# Fitting an antibody to a GGDEF domain protein

The target is a GGDEF domain-containing protein from Thermosulfurimonas, possibly a single domain of it. The site is mostly helical, with neighboring strands and loops.

Target sequence: MLKDPLTNFWNLRGLQRIFDHVIKKYIYSEDYLLLTFYVLLPGDKQFKPFINSILRACAHFLRGLFSPKDFFTRPQEKTFAIICVGRAIQEIQELIERLKGKSFPCRIGHHRLSIRYLVGGTNILGADSLPLVLERALSAAQKGTFIRV

Starting antibody Fv: VH: DVQLQESGPSLVKPSQTLSLTCSVTGDSMDVIYLSWIRKFPGNRLEYMGFVLFNGLTGYNPSLKSRISITRDTSKNQYYLDLNSVTTEDTATYYCANEPNGYWGQGTLVTVSA VL: DIVLTQSPATLSVTPGNSVSLSCRASQSENALSHWYQQKSHESPRLLIKYNSFRVSGIPSRFSGSGSGTDFTLSINSVETEDFGMYFCQQLYGNHRTFGGGTKLEIK

This is the structural model for those sequences.
């Protein structure tokens, strides 16, 4: 119900609860930043049966990039959203610069794939709603940047 | 790219329910939610509400008692129902994912006896 | 209730001159603003989002600024294709309120 069964990341409903009960409660005493990763799935029909494996590989990749204290979510099929806790904006901007234009490896039986993604992020305001923050971070991902508001 | 297209009746009688459909085609990378927005005669825009892809909604408080926005995941369609319409509901209705610049062409709905 | 006031209601300008369109919200919180252009018989066109982020494909003569309750769309060196209606939209929580619009017309 609150977890994505494919990756065991929080689903959108789980993310909404985190946003309402944790982030909004502590927004003035903790630093929260939201990063989105949008997976660029292969268009070739031969990889269509392996989409779930690609998404699980993305989850594994993200676990290695972020702290266990961060919130790991997958609110949409190809969209991952990581809520970074206690990180400075400049630190995350530098991370985005290092990650944009890169790929992660995915092994599916005998196949070895390099999976591309878009990455972007934004800070969270007290006046935000979750749809607004997600849209802003996705807009940032289209340009490989951080939208500071 | 994403394309949005509104469909439904162009004429509705007062007190009836206005029902519109938005059909979404193309790659939906950017569609976290879908909004309904209307333009009255005289060029005034009104945000009506949204639905997230998981079914959660947010409505304009002035419409909250009359509005329902829903989706059908199997058809990639979104619906607007506006109950108990009056002539004041005559407007061009748009479905949109407005922050990403995706808008339907709009459909004029006239409420008239 | 959120009231969003756009001014002026009509702005007459000679092509080549610069203009600023104002949008003021009745709330004082950290709201965000989008700016749209709408020409006759067309759907609205997003120009600026999140106060100052210009949408891809929008000419650099368009810029947005402001925070809190006061937001501005600036058009540097207006061109003939820029005439039409301009709307701001305030984003605050689940509210996405539109202003009444500013008509930009040839002087």
């Amino acid at each position: 119900m609150l977890k994505d069964p494919l990756t065991n990341f929080w689903n959108l409903r789980g993310l909404q609860r985190i946003f309402d009960h944790v982030i909004k409660k502590y927004i003035y005493s903790e630093d929260y930043l939201l990063l989105t990763f949008y997976v660029l799935l292969p268009g070739d029909k031969q990889f269509k049966p392996f989409i779930n494996s690609i998404l699980r590989a993305c989850a594994h990749f993200l676990r290695g990039l972020f702290s266990p204290k961060d919130f790991f979510t997958r609110p949409q099929e190809k969209t991952f959203a990581i809520i970074c806790v206690g990180r400075a904006i400049q630190e995350i901007q530098e991370l985005i610069e290092r990650l944009k234009g890169k790929s992660f490896p995915c092994r599916i039986g005998h196949h070895r794939l390099s999976i591309r993604y878009l990455v972007g992020g934004t800070n969270i305001l007290g006046a935000d709603s979750l749809p607004l923050v997600l849209e802003r971070a996705l807009s940032a991902a289209q340009k490989g940047t951080f939208i500071r508001v | 790219d994403v394309q949005l297209q509104e469909s439904g009746p162009s004429l509705v009688k007062p007190s009836q329910t206005l029902s519109l459909t938005c059909s979404v085609t193309g790659d939906s990378m950017d569609v976290i939610y879908l909004s309904w927005i209307r333009k009255f005669p005289g060029n005034r825009l009104e945000y009506m509400g949204f639905v997230l892809f998981n079914g959660l909604t947010g409505y304009n408080p002035s419409l909250k008692s009359r509005i329902s926005i829903t989706r059908d995941t199997s058809k990639n369609q979104y619906y607007l129902d506006l109950n108990s319409v009056t002539t004041e509901d005559t407007a061009t209705y748009y479905c949109a994912n407005e922050p990403n610049g995706y808008w339907g062409q709009g459909t004029l709905v006239t409420v008239s006896a | 209730d959120i009231v969003l006031t756009q001014s002026p209601a009509t702005l007459s300008v000679t092509p080549g001159n610069s203009v600023s369109l104002s949008c003021r919200a009745s709330q004082s919180e950290n709201a965000l603003s989008h700016w749209y252009q709408q020409k006759s018989h067309e759907s609205p066109r997003l120009l600026i989002k999140y106060n100052s982020f210009r949408v891809s494909g929008i000419p650099s003569r368009f810029s947005g600024s402001g925070s809190g309750t006061d937001f501005t769309l600036s058009i540097n060196s207006v061109e003939t294709e820029d005439f039409g209606m301009y709307f701001c939209q305030q984003l605050y929580g689940n509210h996405r309120t539109f202003g009444g619009g500013t008509k930009l017309e040839i002087k």

H: and L: mark the antibody's heavy and light chains, unprefixed residues are the target's, and numbering is sequential along each chain. Every structure and effect on binding here comes from computation, not experiment. Each mutant is built on and compared with the template, the best design so far.

## H:G55E and H:N100S

Q: H:Gly55 has no steady contact, and H:Asn100 grazes Ser139 and Gln142. What do glutamate and serine do here?

A: The mutant ranks far better and becomes the template. H:Glu55 and H:Leu56 now rest on Leu12, H:Leu52 reaches Leu134, and H:Phe53 reaches Thr79. H:Ser100 only brushes Gln142. Broader CDR-H2 packing may explain the gain, though neither mutation is tested alone.

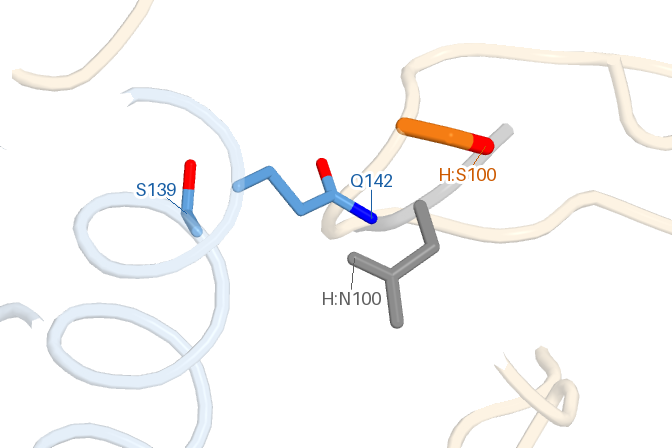
H:N100S near Ser139 and Gln142, with the old side chain gray, the new one orange and target residues blue. Dashes in these pictures mark polar contacts in a single prediction; a bond that most other predictions lack is treated as absent in the text.

## H:I32V and L:R96V

Q: H:Ile32 lies against Leu138, and L:Arg96 forms a salt bridge with Glu135. What if both become valine?

A: The pair is predicted to be very harmful. No reliable pose emerges, so blaming the shorter side chain or the missing charge is conjecture.

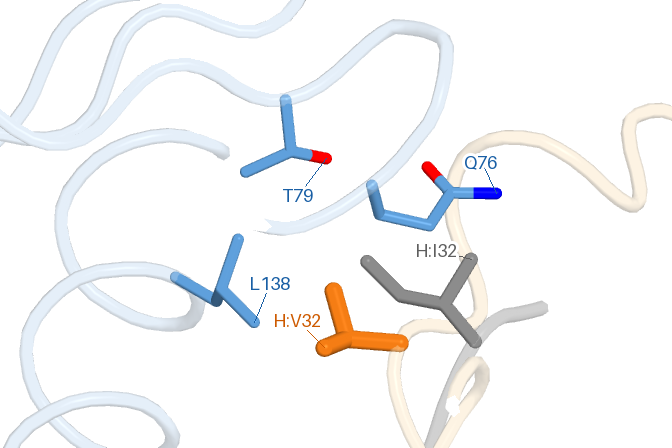
H:I32V laid onto the template's pose, near Gln76, Thr79 and Leu138.

## H:P99N, L:L91V, L:G93L and L:N94L

Q: H:Pro99 touches Ser139, L:Leu91 touches Leu132, the L:Gly93 backbone hydrogen-bonds to Ser129, and L:Asn94 skims Ser129 and Pro131. How does replacing all four fare?

A: It ranks far worse, with no trustworthy pose to interpret. Possibly CDR-L3 needs glycine's backbone freedom.

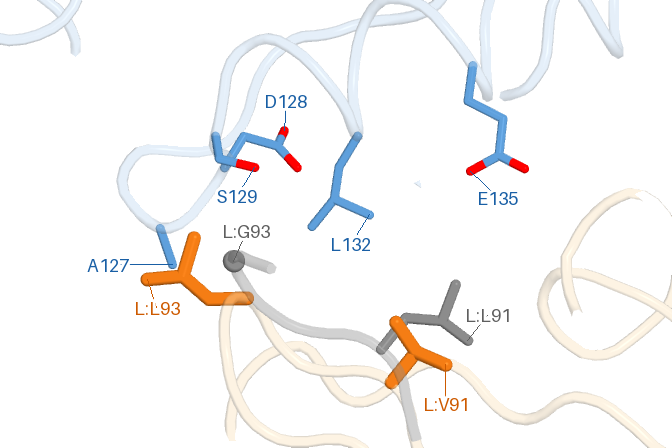
L:G93L and L:L91V beside Ala127, Ser129 and Leu132.

## H:D30W and L:K49T

Q: H:Asp30 lacks a steady partner, while the framework residue L:Lys49 hydrogen-bonds to Ser139. What follows from tryptophan and threonine?

A: This mutant ranks worse. H:Trp30 meets Leu118 and Gln142, but H:Met29 leaves Gln142. L:Thr49 loses Ser139, and L:Ser56 loses its bond to Lys143. The new packing apparently fails to repay those losses.

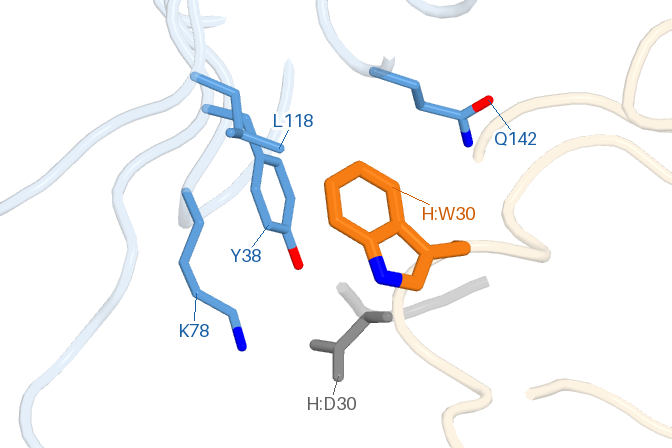
H:D30W with Tyr38, Lys78, Leu118 and Gln142.

## H:D30F and L:Y50L

Q: L:Tyr50 sits against Arg136 and Ile147. What if it becomes leucine while the unengaged H:Asp30 becomes phenylalanine?

A: The result ranks far worse. H:Phe30 touches Gln142, and L:Leu50 touches Arg136 and Val149. Despite new contacts, including a salt bridge from H:Glu55 to Arg13, CDR-H2 loses packing on Thr79, Leu134 and Leu138. That loss or the missing tyrosine ring may be responsible.

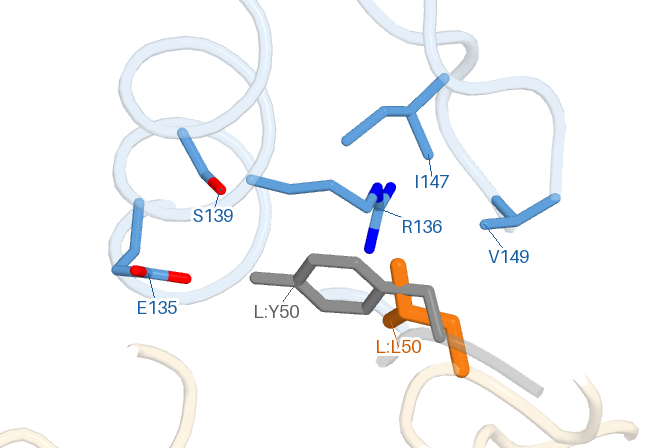
L:Y50L among Arg136, Ile147 and Val149.

## H:M29F and H:V31S

Q: H:Met29 contacts Tyr38 and Gln142, and H:Val31 makes no lasting contact. How do phenylalanine and serine compare?

A: Together they are predicted to be helpful, and both are kept. H:Phe29 retains methionine's partners, adds Leu118 and Leu138, and hydrogen-bonds to Tyr38 through its backbone. H:Ser31 remains unengaged, so the ring's fuller fit is the likelier cause.

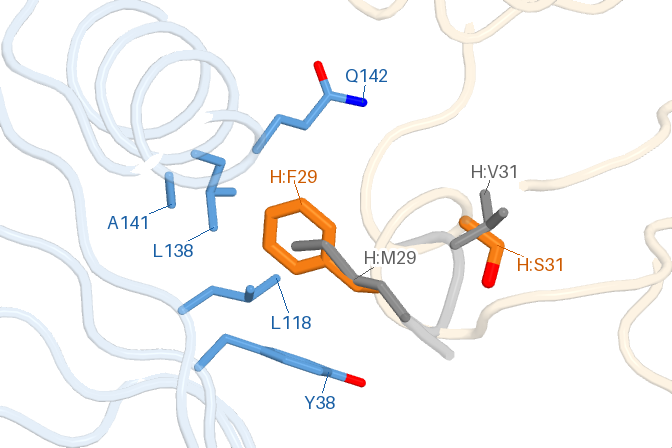
H:M29F and H:V31S with Tyr38, Leu118, Leu138 and Gln142.

## H:S28P and H:L52K

Q: H:Ser28 hydrogen-bonds to Tyr38 and Lys78, and H:Leu52 covers Pro131 and Leu134. What happens with proline and lysine?

A: The mutant ranks far worse. Neither new residue holds a contact, the pose shifts, and H:Phe50 leaves Pro131. Proline has no hydroxyl to offer, and lysine's charge probably suits the nonpolar patch poorly.

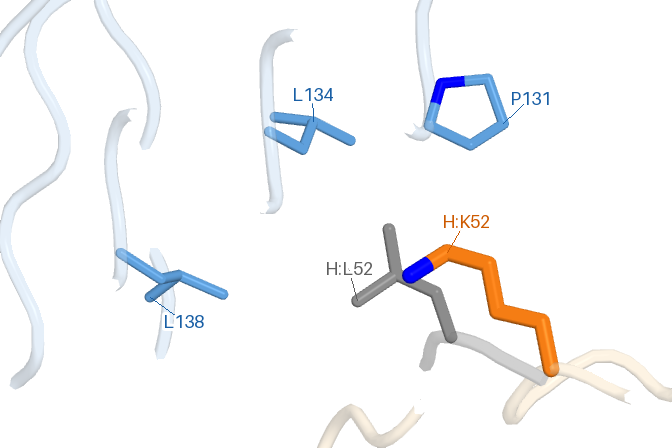
H:L52K near Pro131, Leu134 and Leu138.

## H:I32L, H:E98S, H:P99I and L:N30G

Q: In this template H:Ile32 touches Tyr38, H:Glu98 lies near Glu135, H:Pro99 touches Glu135, and L:Asn30 touches Leu125. Where does the fourfold mutant rank?

A: It ranks better and takes over as template. H:Leu32 spans Tyr38, Gln76 and Leu138, and H:Ile99 contacts Glu135 and Leu138. H:Ser98 and L:Gly30 only graze the target. Covering Leu138 and relieving repulsion between the glutamates could both contribute.

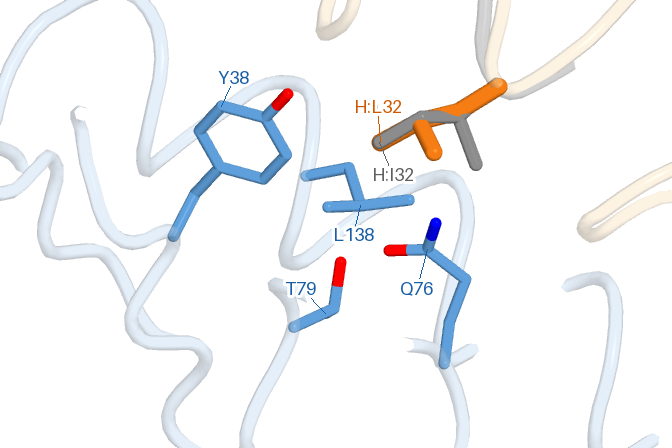
H:I32L among Tyr38, Gln76, Thr79 and Leu138.

## H:L32D and L:R96Y

Q: H:Leu32 lies against Tyr38, Gln76 and Leu138, and L:Arg96 pairs with Glu135. What do aspartate and tyrosine bring?

A: They are predicted to be harmful. H:Asp32 merely brushes Gln76, and L:Tyr96 brushes Leu132. Losing both nonpolar packing and the salt bridge is the likely cost.

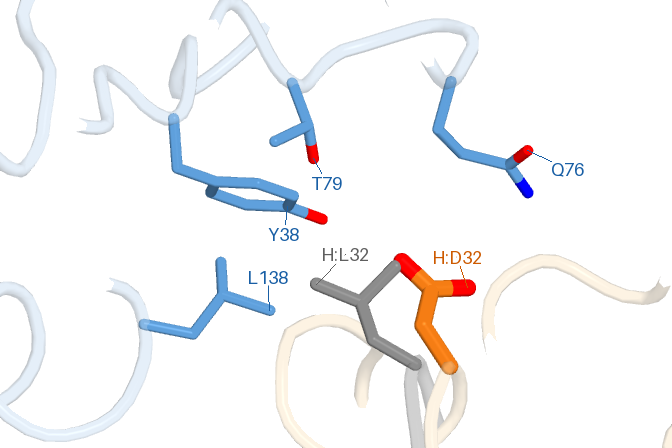
H:L32D beside Tyr38, Gln76 and Leu138.

## H:F29H and H:F50R

Q: H:Phe29 nestles among Tyr38, Leu118, Leu138 and Gln142, and H:Phe50 rests on Pro131. How do polar replacements fare?

A: They rank worse. H:His29 keeps those neighbors and bonds to the Leu138 backbone, while H:Arg50 adds a salt bridge with Glu135. However, hydrogen bonds to Tyr38 and Lys78 disappear, and stripping water from the polar groups may cost more than their bonds return.

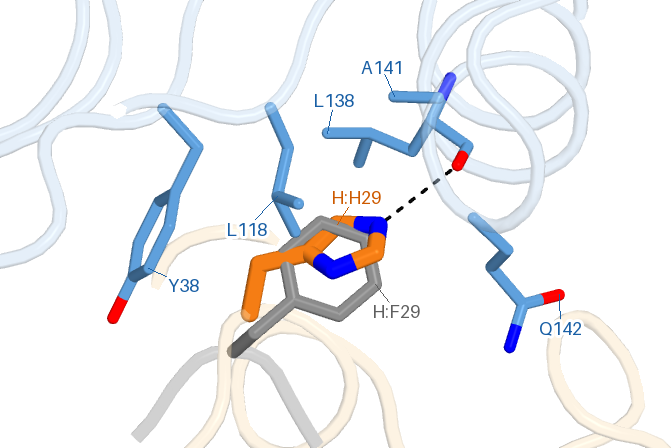
H:F29H with Tyr38, Leu118, Leu138 and Gln142.

## H:S28F, H:L56S, H:I99N and L:E29W

Q: H:Ser28 bonds to Tyr38 and Lys78, H:Leu56 touches Leu12 and Pro131, H:Ile99 touches Glu135 and Leu138, and L:Glu29 skims Ala127. What comes of changing them together?

A: The combination is predicted to be very harmful. H:Phe28 loses both hydrogen bonds, H:Ser56 disengages, and H:Asn99 trades Leu138 for a bond to Ser139. L:Trp29 still only skims Ala127, so the heavy-chain losses probably dominate.

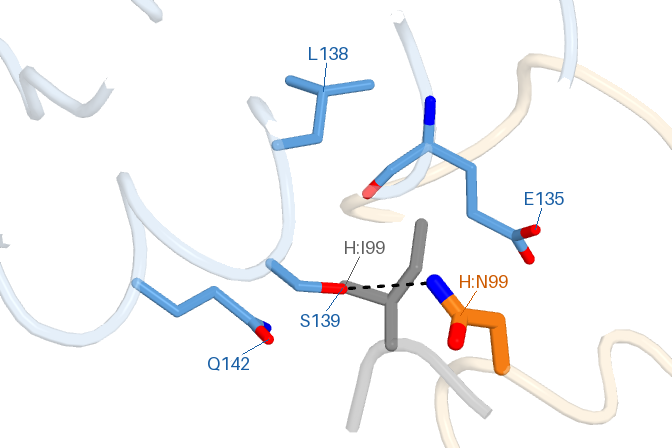
H:I99N near Glu135, Leu138 and Ser139.

## L:F53E and L:Y92H

Q: L:Phe53 lies across Lys143, Thr145 and Ile147, and L:Tyr92 meets Ala127. What is the effect of glutamate and histidine?

A: The pair is predicted to be harmless but brings no gain, so the template stays. L:Glu53 keeps only Ile147, and L:His92 keeps Ala127. The phenylalanine's other contacts may matter little.

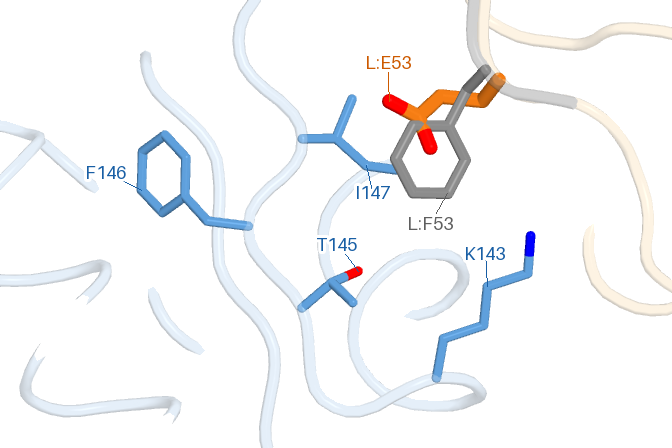
L:F53E beside Lys143, Thr145 and Ile147.

## L:G30Y and L:F53V

Q: L:Gly30 hardly reaches Leu125 and Ala127. What if it becomes tyrosine while valine replaces L:Phe53 by Lys143, Thr145 and Ile147?

A: The mutant ranks about the same and is not kept. L:Tyr30 settles on Leu125, while L:Val53 has no steady contact. Either the changes offset each other or both positions contribute little.

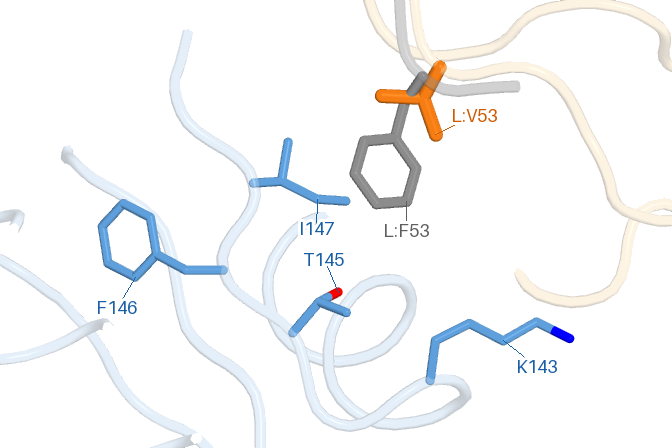
L:F53V with Lys143, Thr145 and Ile147.

## L:Y50E and L:Y92E

Q: L:Tyr50 contacts Arg136 and Ile147 and bonds to the Arg136 backbone, while L:Tyr92 touches Ala127. How do two glutamates compare?

A: They rank far worse. L:Glu50 exchanges those contacts for a salt bridge with Lys143, L:Glu92 disengages, and heavy-chain packing on Pro131, Leu134 and Leu138 thins. The charge pair seems a poor substitute for the rings.

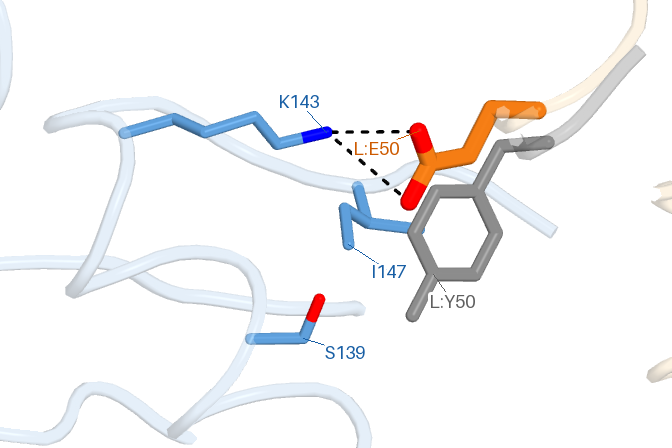
L:Y50E near Ser139, Lys143 and Ile147, with the template laid onto the mutant's pose.

## What this target wants

The best design carries H:M29F, H:V31S, H:I32L, H:G55E, H:E98S, H:P99I, H:N100S and L:N30G. It ranks far better than the start, and its interface is predicted with confidence.

Final sequence: VH: DVQLQESGPSLVKPSQTLSLTCSVTGDSFDSLYLSWIRKFPGNRLEYMGFVLFNELTGYNPSLKSRISITRDTSKNQYYLDLNSVTTEDTATYYCANSISGYWGQGTLVTVSA VL: DIVLTQSPATLSVTPGNSVSLSCRASQSEGALSHWYQQKSHESPRLLIKYNSFRVSGIPSRFSGSGSGTDFTLSINSVETEDFGMYFCQQLYGNHRTFGGGTKLEIK

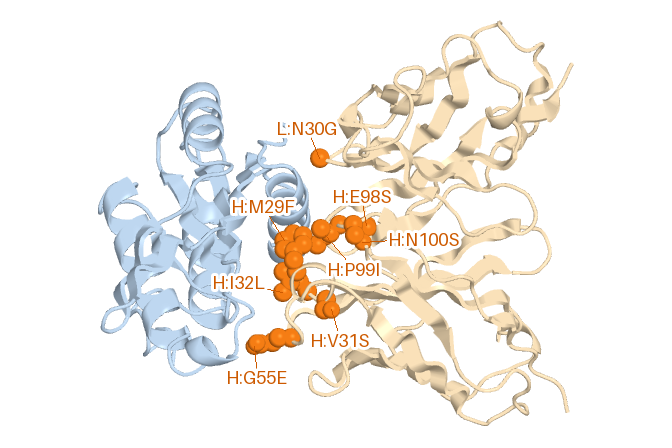
The final complex, with the target pale blue, the binder pale orange and side chains that differ from the start as orange spheres.

Because mutations come in groups, individual roles are inferred. The predictions favor nonpolar packing by the heavy chain: H:Phe29, H:Leu32 and H:Ile99 around Leu138, and H:Phe50, H:Leu52, H:Phe53 and H:Leu56 across Leu12, Pro131 and Leu134, with the long H:Glu55 side chain alongside. They also favor the aromatic L:Tyr50 against Arg136 and a few polar links: H:Ser28 to Tyr38 and Lys78, L:Lys49 to Ser139, and L:Arg96 to Glu135.

L:Phe53 appears replaceable, and L:Tyr92 tolerates histidine. The predictions argue against polar groups in place of the nonpolar core, bulky rings replacing H:Asp30, an acid beside Glu135, and new salt bridges bought at the expense of packing.